Engineer: The target is a DUF2642 domain-containing protein from Paenibacillaceae.

Target sequence: MDFSEILATFIGRTVEIIQTNQFLQGQLRSATDGFITVEVVSSNYIPTSQVVTVLNESISFVRILPL

Starting nanobody, numbered sequentially along the chain: EVQLVESGGGLVQAGDSLRLSCTASGRFSDYVGGAWFRQAPGKEREFVSVIRWSNGKKDYADSVRGRFSISADSAKNTVYLQMNSLKPEDTAVYYCAVSNIFGLGLHRDAFFMPHWGQGTQVTVSS

In silico complex, binder last:
Amino acid sequence: MDFSEILATFIGRTVEIIQTNQFLQGQLRSATDGFITVEVVSSNYIPTSQVVTVLNESISFVRILPL
Amino acid sequence: EVQLVESGGGLVQAGDSLRLSCTASGRFSDYVGGAWFRQAPGKEREFVSVIRWSNGKKDYADSVRGRFSISADSAKNTVYLQMNSLKPEDTAVYYCAVSNIFGLGLHRDAFFMPHWGQGTQVTVSS
């Protein structure tokens, strides 16, 4: 509850989602008690994006990047 | 950049109270919580207290639990530490910190505190 409630206040912000041996950076799109979704954008000539679902239980911590 | 300024330190006698303040130049809404740490001469910096803005959850080091109280006032961009029943062992430089990093629980480790104040001295005589 507290984790997802806090994250919901940062929807639209760029976040880093830190997991055991990897991290994911993108715009936070949603936050629920079980998972979050993050939009990761390719930087190629034609921008493309994918929305990645991350289980809350797989997350070590989240960093909210400055605007 | 956030800049943090602590105040309220001083010299007091055992059993006295002090209230420390930490005022930020930025907006606390860009951060998830604040904390107090302290460092006595010749010792490592140690955790004192942490608060999370969103739900007011708080934690304390065992050595101060029941005597110290952390709070925050978002309108004033200020974190407070109310220190009651002070002991000579509480003598230290007290630092406030804020964090944009969090996990499922409250984080007490200095690693999670990327922004720190310059500190305020608290001295408790017997």

Analyst: All structures and binding effects here are computed predictions, and none is a measurement.

Engineer: The first trial changes the binder's Val32 to Asp, Phe102 to Leu and Phe112 to Ile. Is that predicted to enhance binding?

Analyst: No, it greatly reduces predicted binding, so the start remains the working design. There, Val32 in CDR1 rests on target Phe10. In CDR3, Phe112 meets target Phe61, while Phe102 sits against target Phe3, Ile6, Leu7, Val62 and Ile64. The variant has no reliable pose. A charge beside Phe10 may be costly, but the three effects can't be separated.

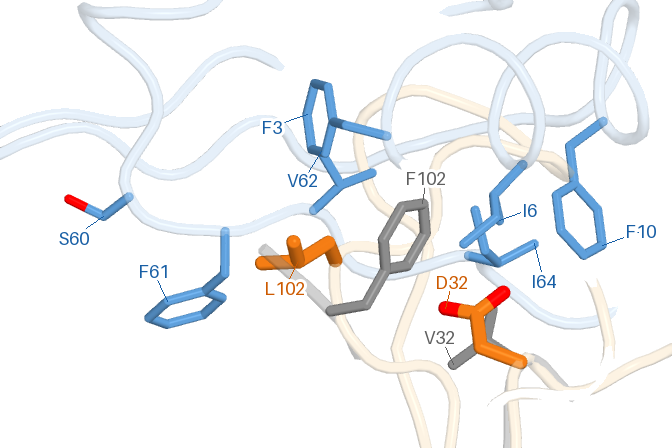
Phe102 to Leu and Val32 to Asp, overlaid on the earlier pose near target Phe3, Ile6 and Phe10, with old side chains gray, new ones orange and target residues blue. These views use one predicted model apiece and draw its polar contacts as dashes; the description keeps to bonds found in a majority of the models.

Engineer: Do Tyr31 to Ser, Phe102 to Trp and Gly103 to Thr enhance predicted affinity over the working design?

Analyst: No, it is sharply diminished, and the binder's placement becomes uncertain. Tyr31 only grazes target Phe10, and Gly103 lies just within reach of target Phe3, Ser60 and Phe61. Enlarging both 102 and 103 could crowd the loop, whose backbone hydrogen-bonds to target Val62.

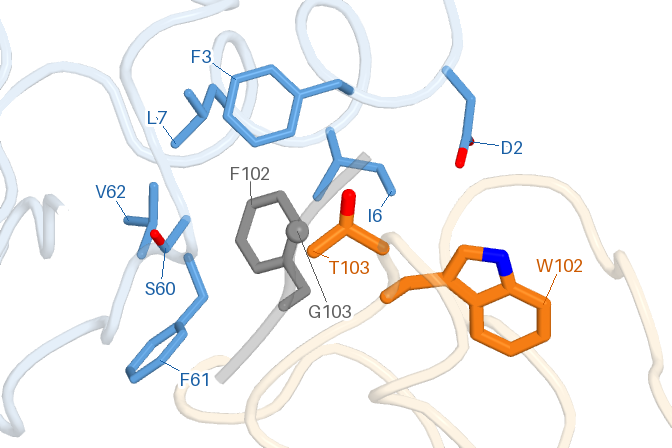
Phe102 to Trp and Gly103 to Thr, overlaid on the earlier pose near target Phe3, Val62 and Phe61.

Engineer: With Ser29 to Arg, Arg52 to Gly and Ser54 to Val, is modelled binding stronger or weaker?

Analyst: Much weaker, with no dependable pose. Ser29 brushes target Phe10. In CDR2, Arg52 leans on target Ile6 and Ser54 skims it. Glycine removes the arginine's packing surface and may loosen the loop, though such modest contacts don't fully explain the drop.

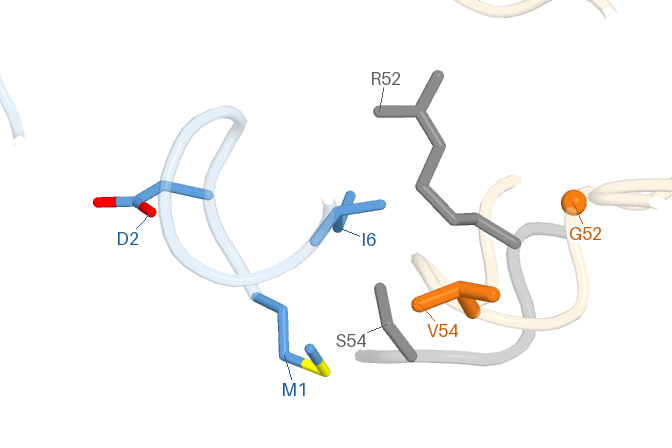
Ser54 to Val and Arg52 to Gly near target Met1, Asp2 and Ile6.

Engineer: Are Arg52 to Gln and Gly103 to Phe expected to enhance binding?

Analyst: No, expected binding falls steeply, and no clear pose emerges. Glutamine shortens the side chain that reaches target Ile6. Phenylalanine puts a ring beside target Phe3 and Phe61, where glycine may be all that fits. Either could be responsible.

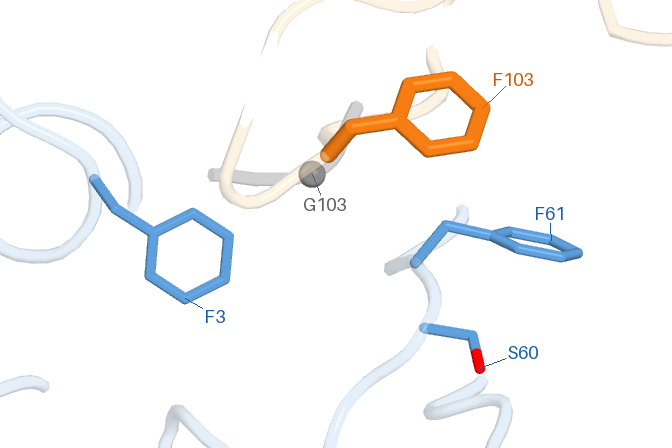
Gly103 to Phe near target Phe3, Ser60 and Phe61.

Engineer: Do Ile101 to Val, Phe102 to Leu and Leu104 to Phe enhance predicted affinity?

Analyst: Yes, it is enhanced, and this becomes the working design. Val101 keeps isoleucine's contacts with target Phe61 and Arg63, and Phe104 takes over leucine's contact with target Phe3. Leu102 still meets target Phe3, Ile6 and Leu7 and keeps the backbone bond to Val62, but its side chain no longer rests on Val62 or Ile64. The binder's Arg52 also leaves target Ile6.

The gain may reflect a better hydrophobic fit, with no single substitution earning the credit. Leu102 was also in the first trial, so its companions evidently matter.

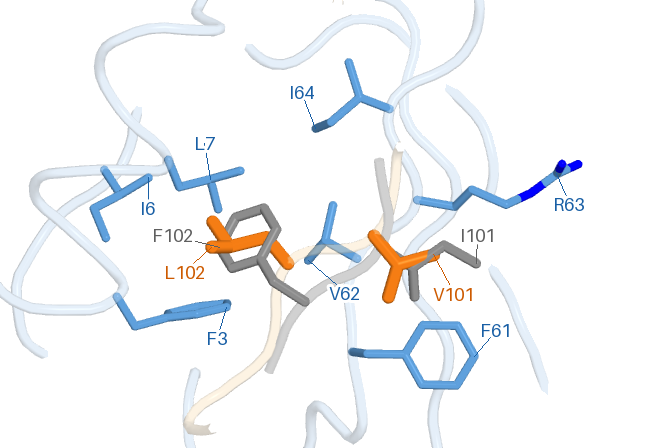
Phe102 to Leu and Ile101 to Val near target Phe3, Ile6, Leu7, Phe61 and Arg63.

Engineer: For Asn55 to His, Val101 to Ser and Phe104 to Glu, is computed binding stronger or weaker?

Analyst: Far weaker, and the pose is unresolved. Asn55 in CDR2 only brushes target Met1 and Ile6, whereas Val101 and Phe104 cover target Phe61 and Phe3. A hydroxyl and a carboxylate probably make poor partners for those rings, since both give up favorable contact with water when buried.

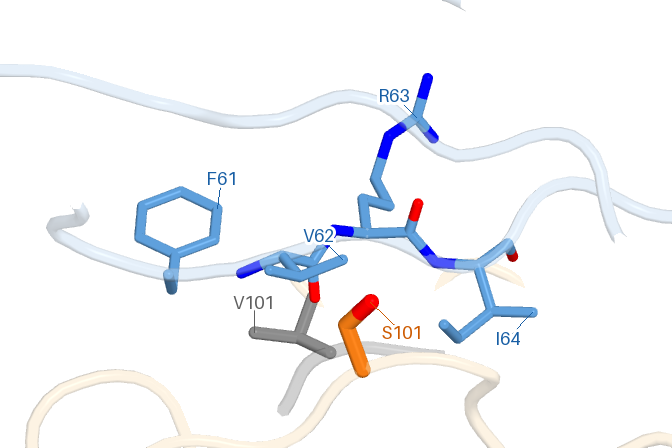
Val101 to Ser, overlaid on the earlier pose near target Phe61 and Arg63.

Engineer: Are Asn100 to Ser, Leu102 to Ala and Gly103 to Ser predicted to enhance binding?

Analyst: No, they reduce it severely, leaving no trustworthy pose. Asn100 in CDR3 lies against target Arg63 and hydrogen-bonds to the backbone of target Ile64 through both its main chain and its side chain. Serine may be too short to do the same, and alanine would leave much of Leu102's hydrophobic site empty.

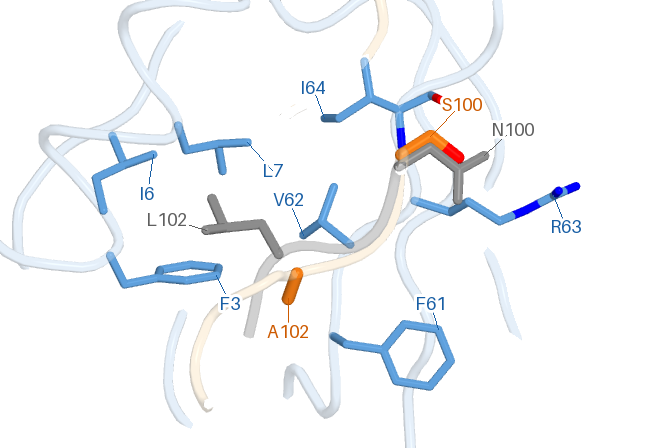
Leu102 to Ala and Asn100 to Ser, overlaid on the earlier pose near target Phe3, Leu7, Arg63 and Ile64.

Engineer: Do Ser29 to Arg, Asp30 to Ile and Leu102 to Trp enhance modelled affinity?

Analyst: No, it is greatly diminished, with no settled placement. Asp30 in CDR1 forms a salt bridge with target Arg13, which isoleucine cannot make. Arg29 adds positive charge nearby, and tryptophan may be too bulky for the site by target Phe3, Ile6 and Leu7.

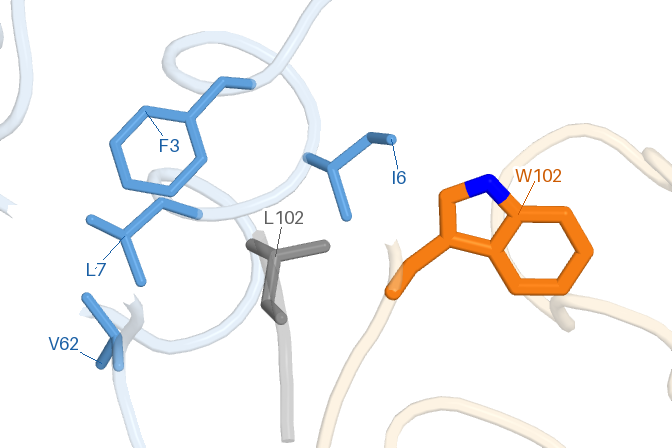
Leu102 to Trp, overlaid on the earlier pose near target Phe3, Ile6, Leu7 and Val62.

Engineer: With Tyr31 to Trp and Asn100 to Pro, is predicted binding stronger or weaker?

Analyst: Weaker by a wide margin, and the pose is uncertain. Proline has neither a backbone NH nor a side-chain amide, so it probably disrupts the hydrogen bonding to target Ile64. The larger ring at 31, near target Phe10, could contribute too.

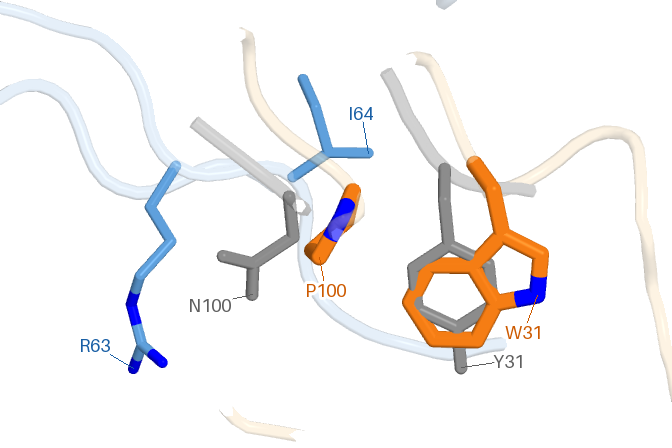
Asn100 to Pro and Tyr31 to Trp, overlaid on the earlier pose near target Arg63 and Ile64.

Engineer: Are Arg27 to Val, Asp30 to Tyr and Asn100 to Val expected to enhance binding?

Analyst: No, expected binding drops heavily, without a credible pose. Arg27 in CDR1 hardly reaches target Leu67. The likelier costs are the charge that pairs with target Arg13 and the amide that bonds to target Ile64, both removed at once.

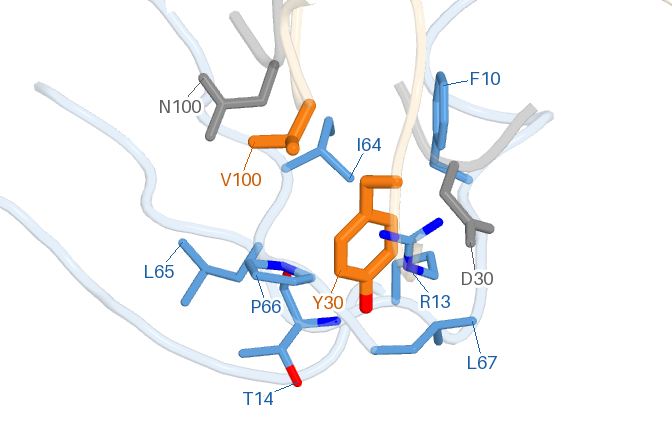
Asp30 to Tyr and Asn100 to Val, overlaid on the earlier pose near target Phe10, Arg13 and Ile64.

Engineer: Do Asp30 to Gln, Asn100 to Val and Leu102 to Ile enhance computed affinity?

Analyst: No, it is much diminished, and the binder has no definite position. Glutamine is polar but neutral, so it cannot replace the salt bridge to target Arg13. Valine again removes the amide at 100, and isoleucine reshapes the side chain facing target Phe3, Ile6 and Leu7. Any of these might matter.

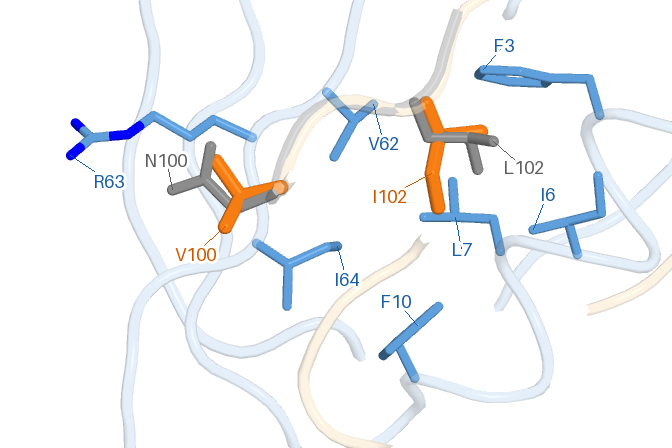
Leu102 to Ile and Asn100 to Val near target Phe3, Ile6, Arg63 and Ile64.

Engineer: For Leu102 to Trp and Phe104 to Tyr, is modelled binding stronger or weaker?

Analyst: Far weaker, with no convincing pose. Both original residues contact target Phe3. Tyrosine adds only a hydroxyl, while tryptophan adds considerable bulk. Trp102 has now appeared in three much poorer variants, which suggests crowding, though it never comes alone.

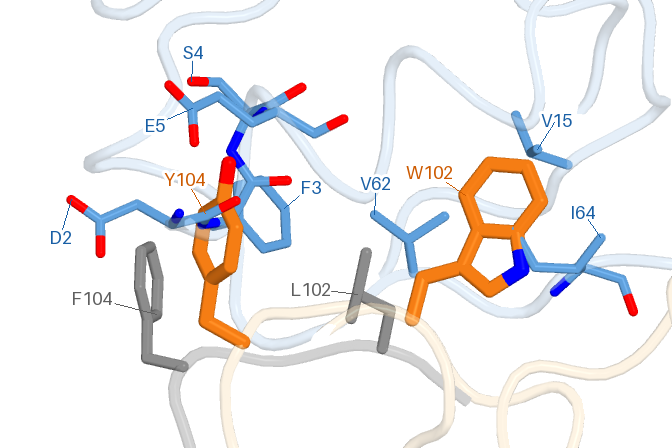
Leu102 to Trp and Phe104 to Tyr, overlaid on the earlier pose near target Phe3, Val62 and Ile64.

Engineer: Are Leu102 to Val, Gly103 to Asn and Phe112 to Val predicted to enhance binding?

Analyst: No, they reduce it sharply, and the pose is indeterminate. The valines offer less surface to target Phe3, Ile6 and Leu7 at 102, and to target Phe61 at 112. Every replacement of Gly103 so far accompanies a large loss, perhaps because the loop needs its small size or backbone freedom.

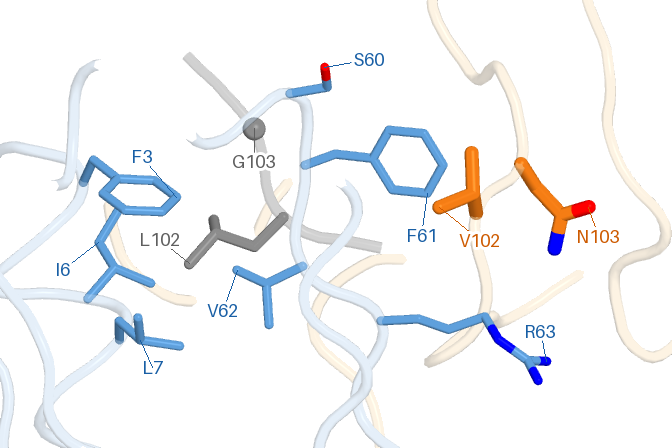
Leu102 to Val and Gly103 to Asn, overlaid on the earlier pose near target Phe3, Leu7 and Phe61.

Engineer: Do Val32 to Ile and Ser54 to Ala enhance predicted affinity?

Analyst: Yes, it is enhanced, and both carry into the working design. Ile32 keeps valine's contact with target Phe10 and extends to target Ile64. Serine at 54 is by now resting on target Ile6, and alanine does the same without a hydroxyl. Both plausibly suit these nonpolar surfaces, although their shares are unknown.

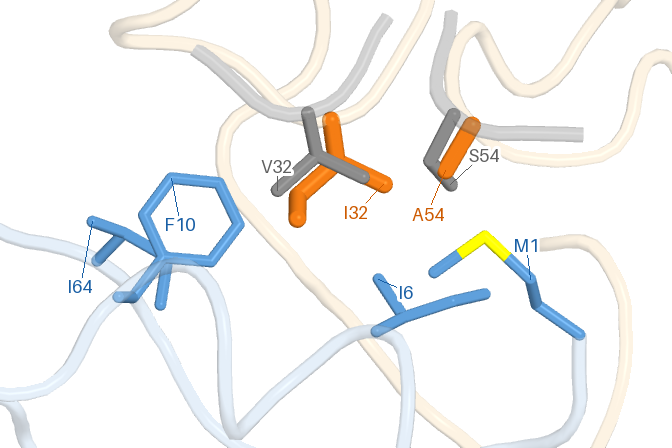
Val32 to Ile and Ser54 to Ala near target Ile6, Phe10 and Ile64.

Engineer: With Phe28 to Ile, Asn55 to Asp and Phe111 to Glu, is computed binding stronger or weaker?

Analyst: Stronger, so all three join the working design. Position 28 in CDR1 and position 111 in CDR3 make no lasting target contact before or after, although Phe111 met target Phe61 in the starting design. Asn55 had come to hydrogen-bond with the backbone of target Met1, and Asp55 simply rests against that residue. These contacts don't explain the gain.

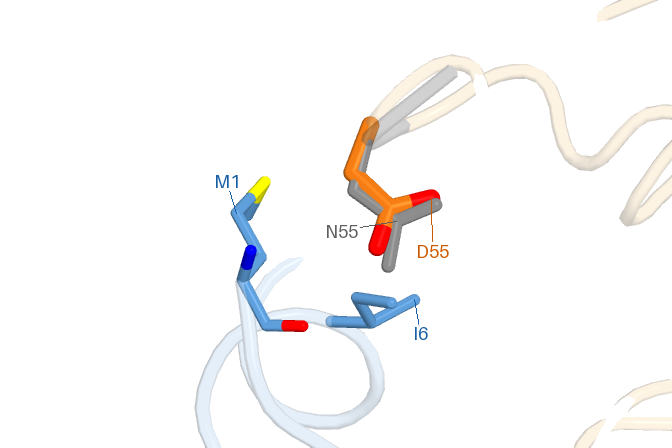
Asn55 to Asp near target Met1 and Ile6.

Engineer: Are Ser29 to Ala, Ile32 to Thr and Leu102 to Ser expected to enhance binding?

Analyst: No, expected binding is greatly reduced, with no reliable pose. Ser29 has only a glancing contact with target Phe10. The other two substitutions put smaller, polar residues against hydrophobic surfaces, target Phe10 and Ile64 for 32 and target Phe3, Ile6 and Leu7 for 102, which probably undermines the packing.

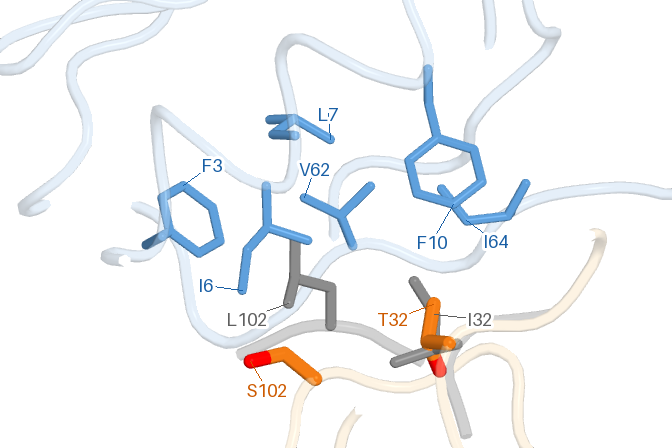
Leu102 to Ser and Ile32 to Thr, overlaid on the earlier pose near target Phe3, Leu7, Phe10 and Ile64.

Engineer: Do Tyr31 to Asn, Asp55 to Gly and Leu102 to Ile enhance modelled affinity?

Analyst: No, it is much diminished, though a pose is retained. Asn31 loses tyrosine's faint contact with target Phe10, and Gly55 only skims target Met1. Ile102 keeps leucine's contacts and adds target Phe10 and Ile64. Meanwhile the binder's Asp30 moves against target Ile64 and loses its salt bridge with Arg13. That loss may outweigh the extra packing, but which substitution causes it is unclear.

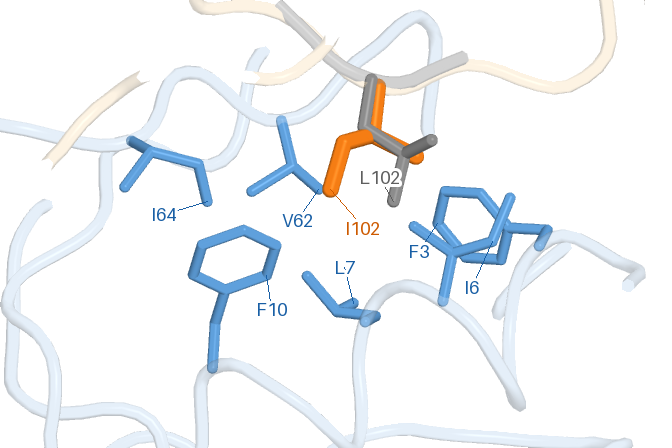
Leu102 to Ile near target Phe3, Ile6, Leu7, Phe10 and Ile64.

Engineer: Which design comes out best overall?

Analyst: The one carrying Phe28 to Ile, Val32 to Ile, Ser54 to Ala, Asn55 to Asp, Ile101 to Val, Phe102 to Leu, Leu104 to Phe and Phe111 to Glu. It is predicted to bind far better than the start, with a confidently modelled interface.

Its sequence: EVQLVESGGGLVQAGDSLRLSCTASGRISDYIGGAWFRQAPGKEREFVSVIRWADGKKDYADSVRGRFSISADSAKNTVYLQMNSLKPEDTAVYYCAVSNVLGFGLHRDAEFMPHWGQGTQVTVSS

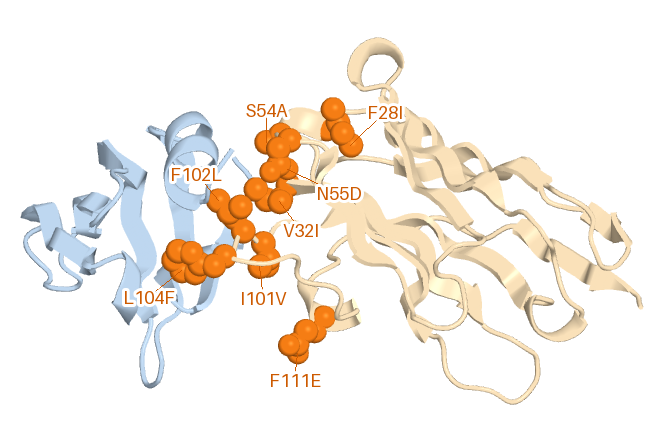
The whole final complex, with the target pale blue, the binder pale orange and side chains that differ from the start as orange spheres.

Engineer: What does this target want from a binder?

Analyst: The predictions favor closely fitted hydrophobic side chains supported by a few polar anchors. In the binder's CDR3, Leu102 covers the target's helical Phe3, Ile6 and Leu7, Phe104 meets target Phe3 and Asn56, and Val101 and Phe112 cover target Phe61. The backbones of 100 and 102 pair with the target strand at Ile64 and Val62, with asparagine favored at 100 and glycine at 103.

In CDR1, they favor an acidic Asp30 for target Arg13 and a nonpolar Ile32 for target Phe10 and Ile64. In CDR2, Arg52, back in contact, joins a small Ala54 on target Ile6, while Asp55 meets target Met1.

They disfavor polar residues at 32, 101 and 102, a charge at 104, tryptophan or small residues at 102, and replacing Asp30, Arg52, Asn100 or Gly103. Since every trial combines substitutions, these preferences are inferred from groups of changes.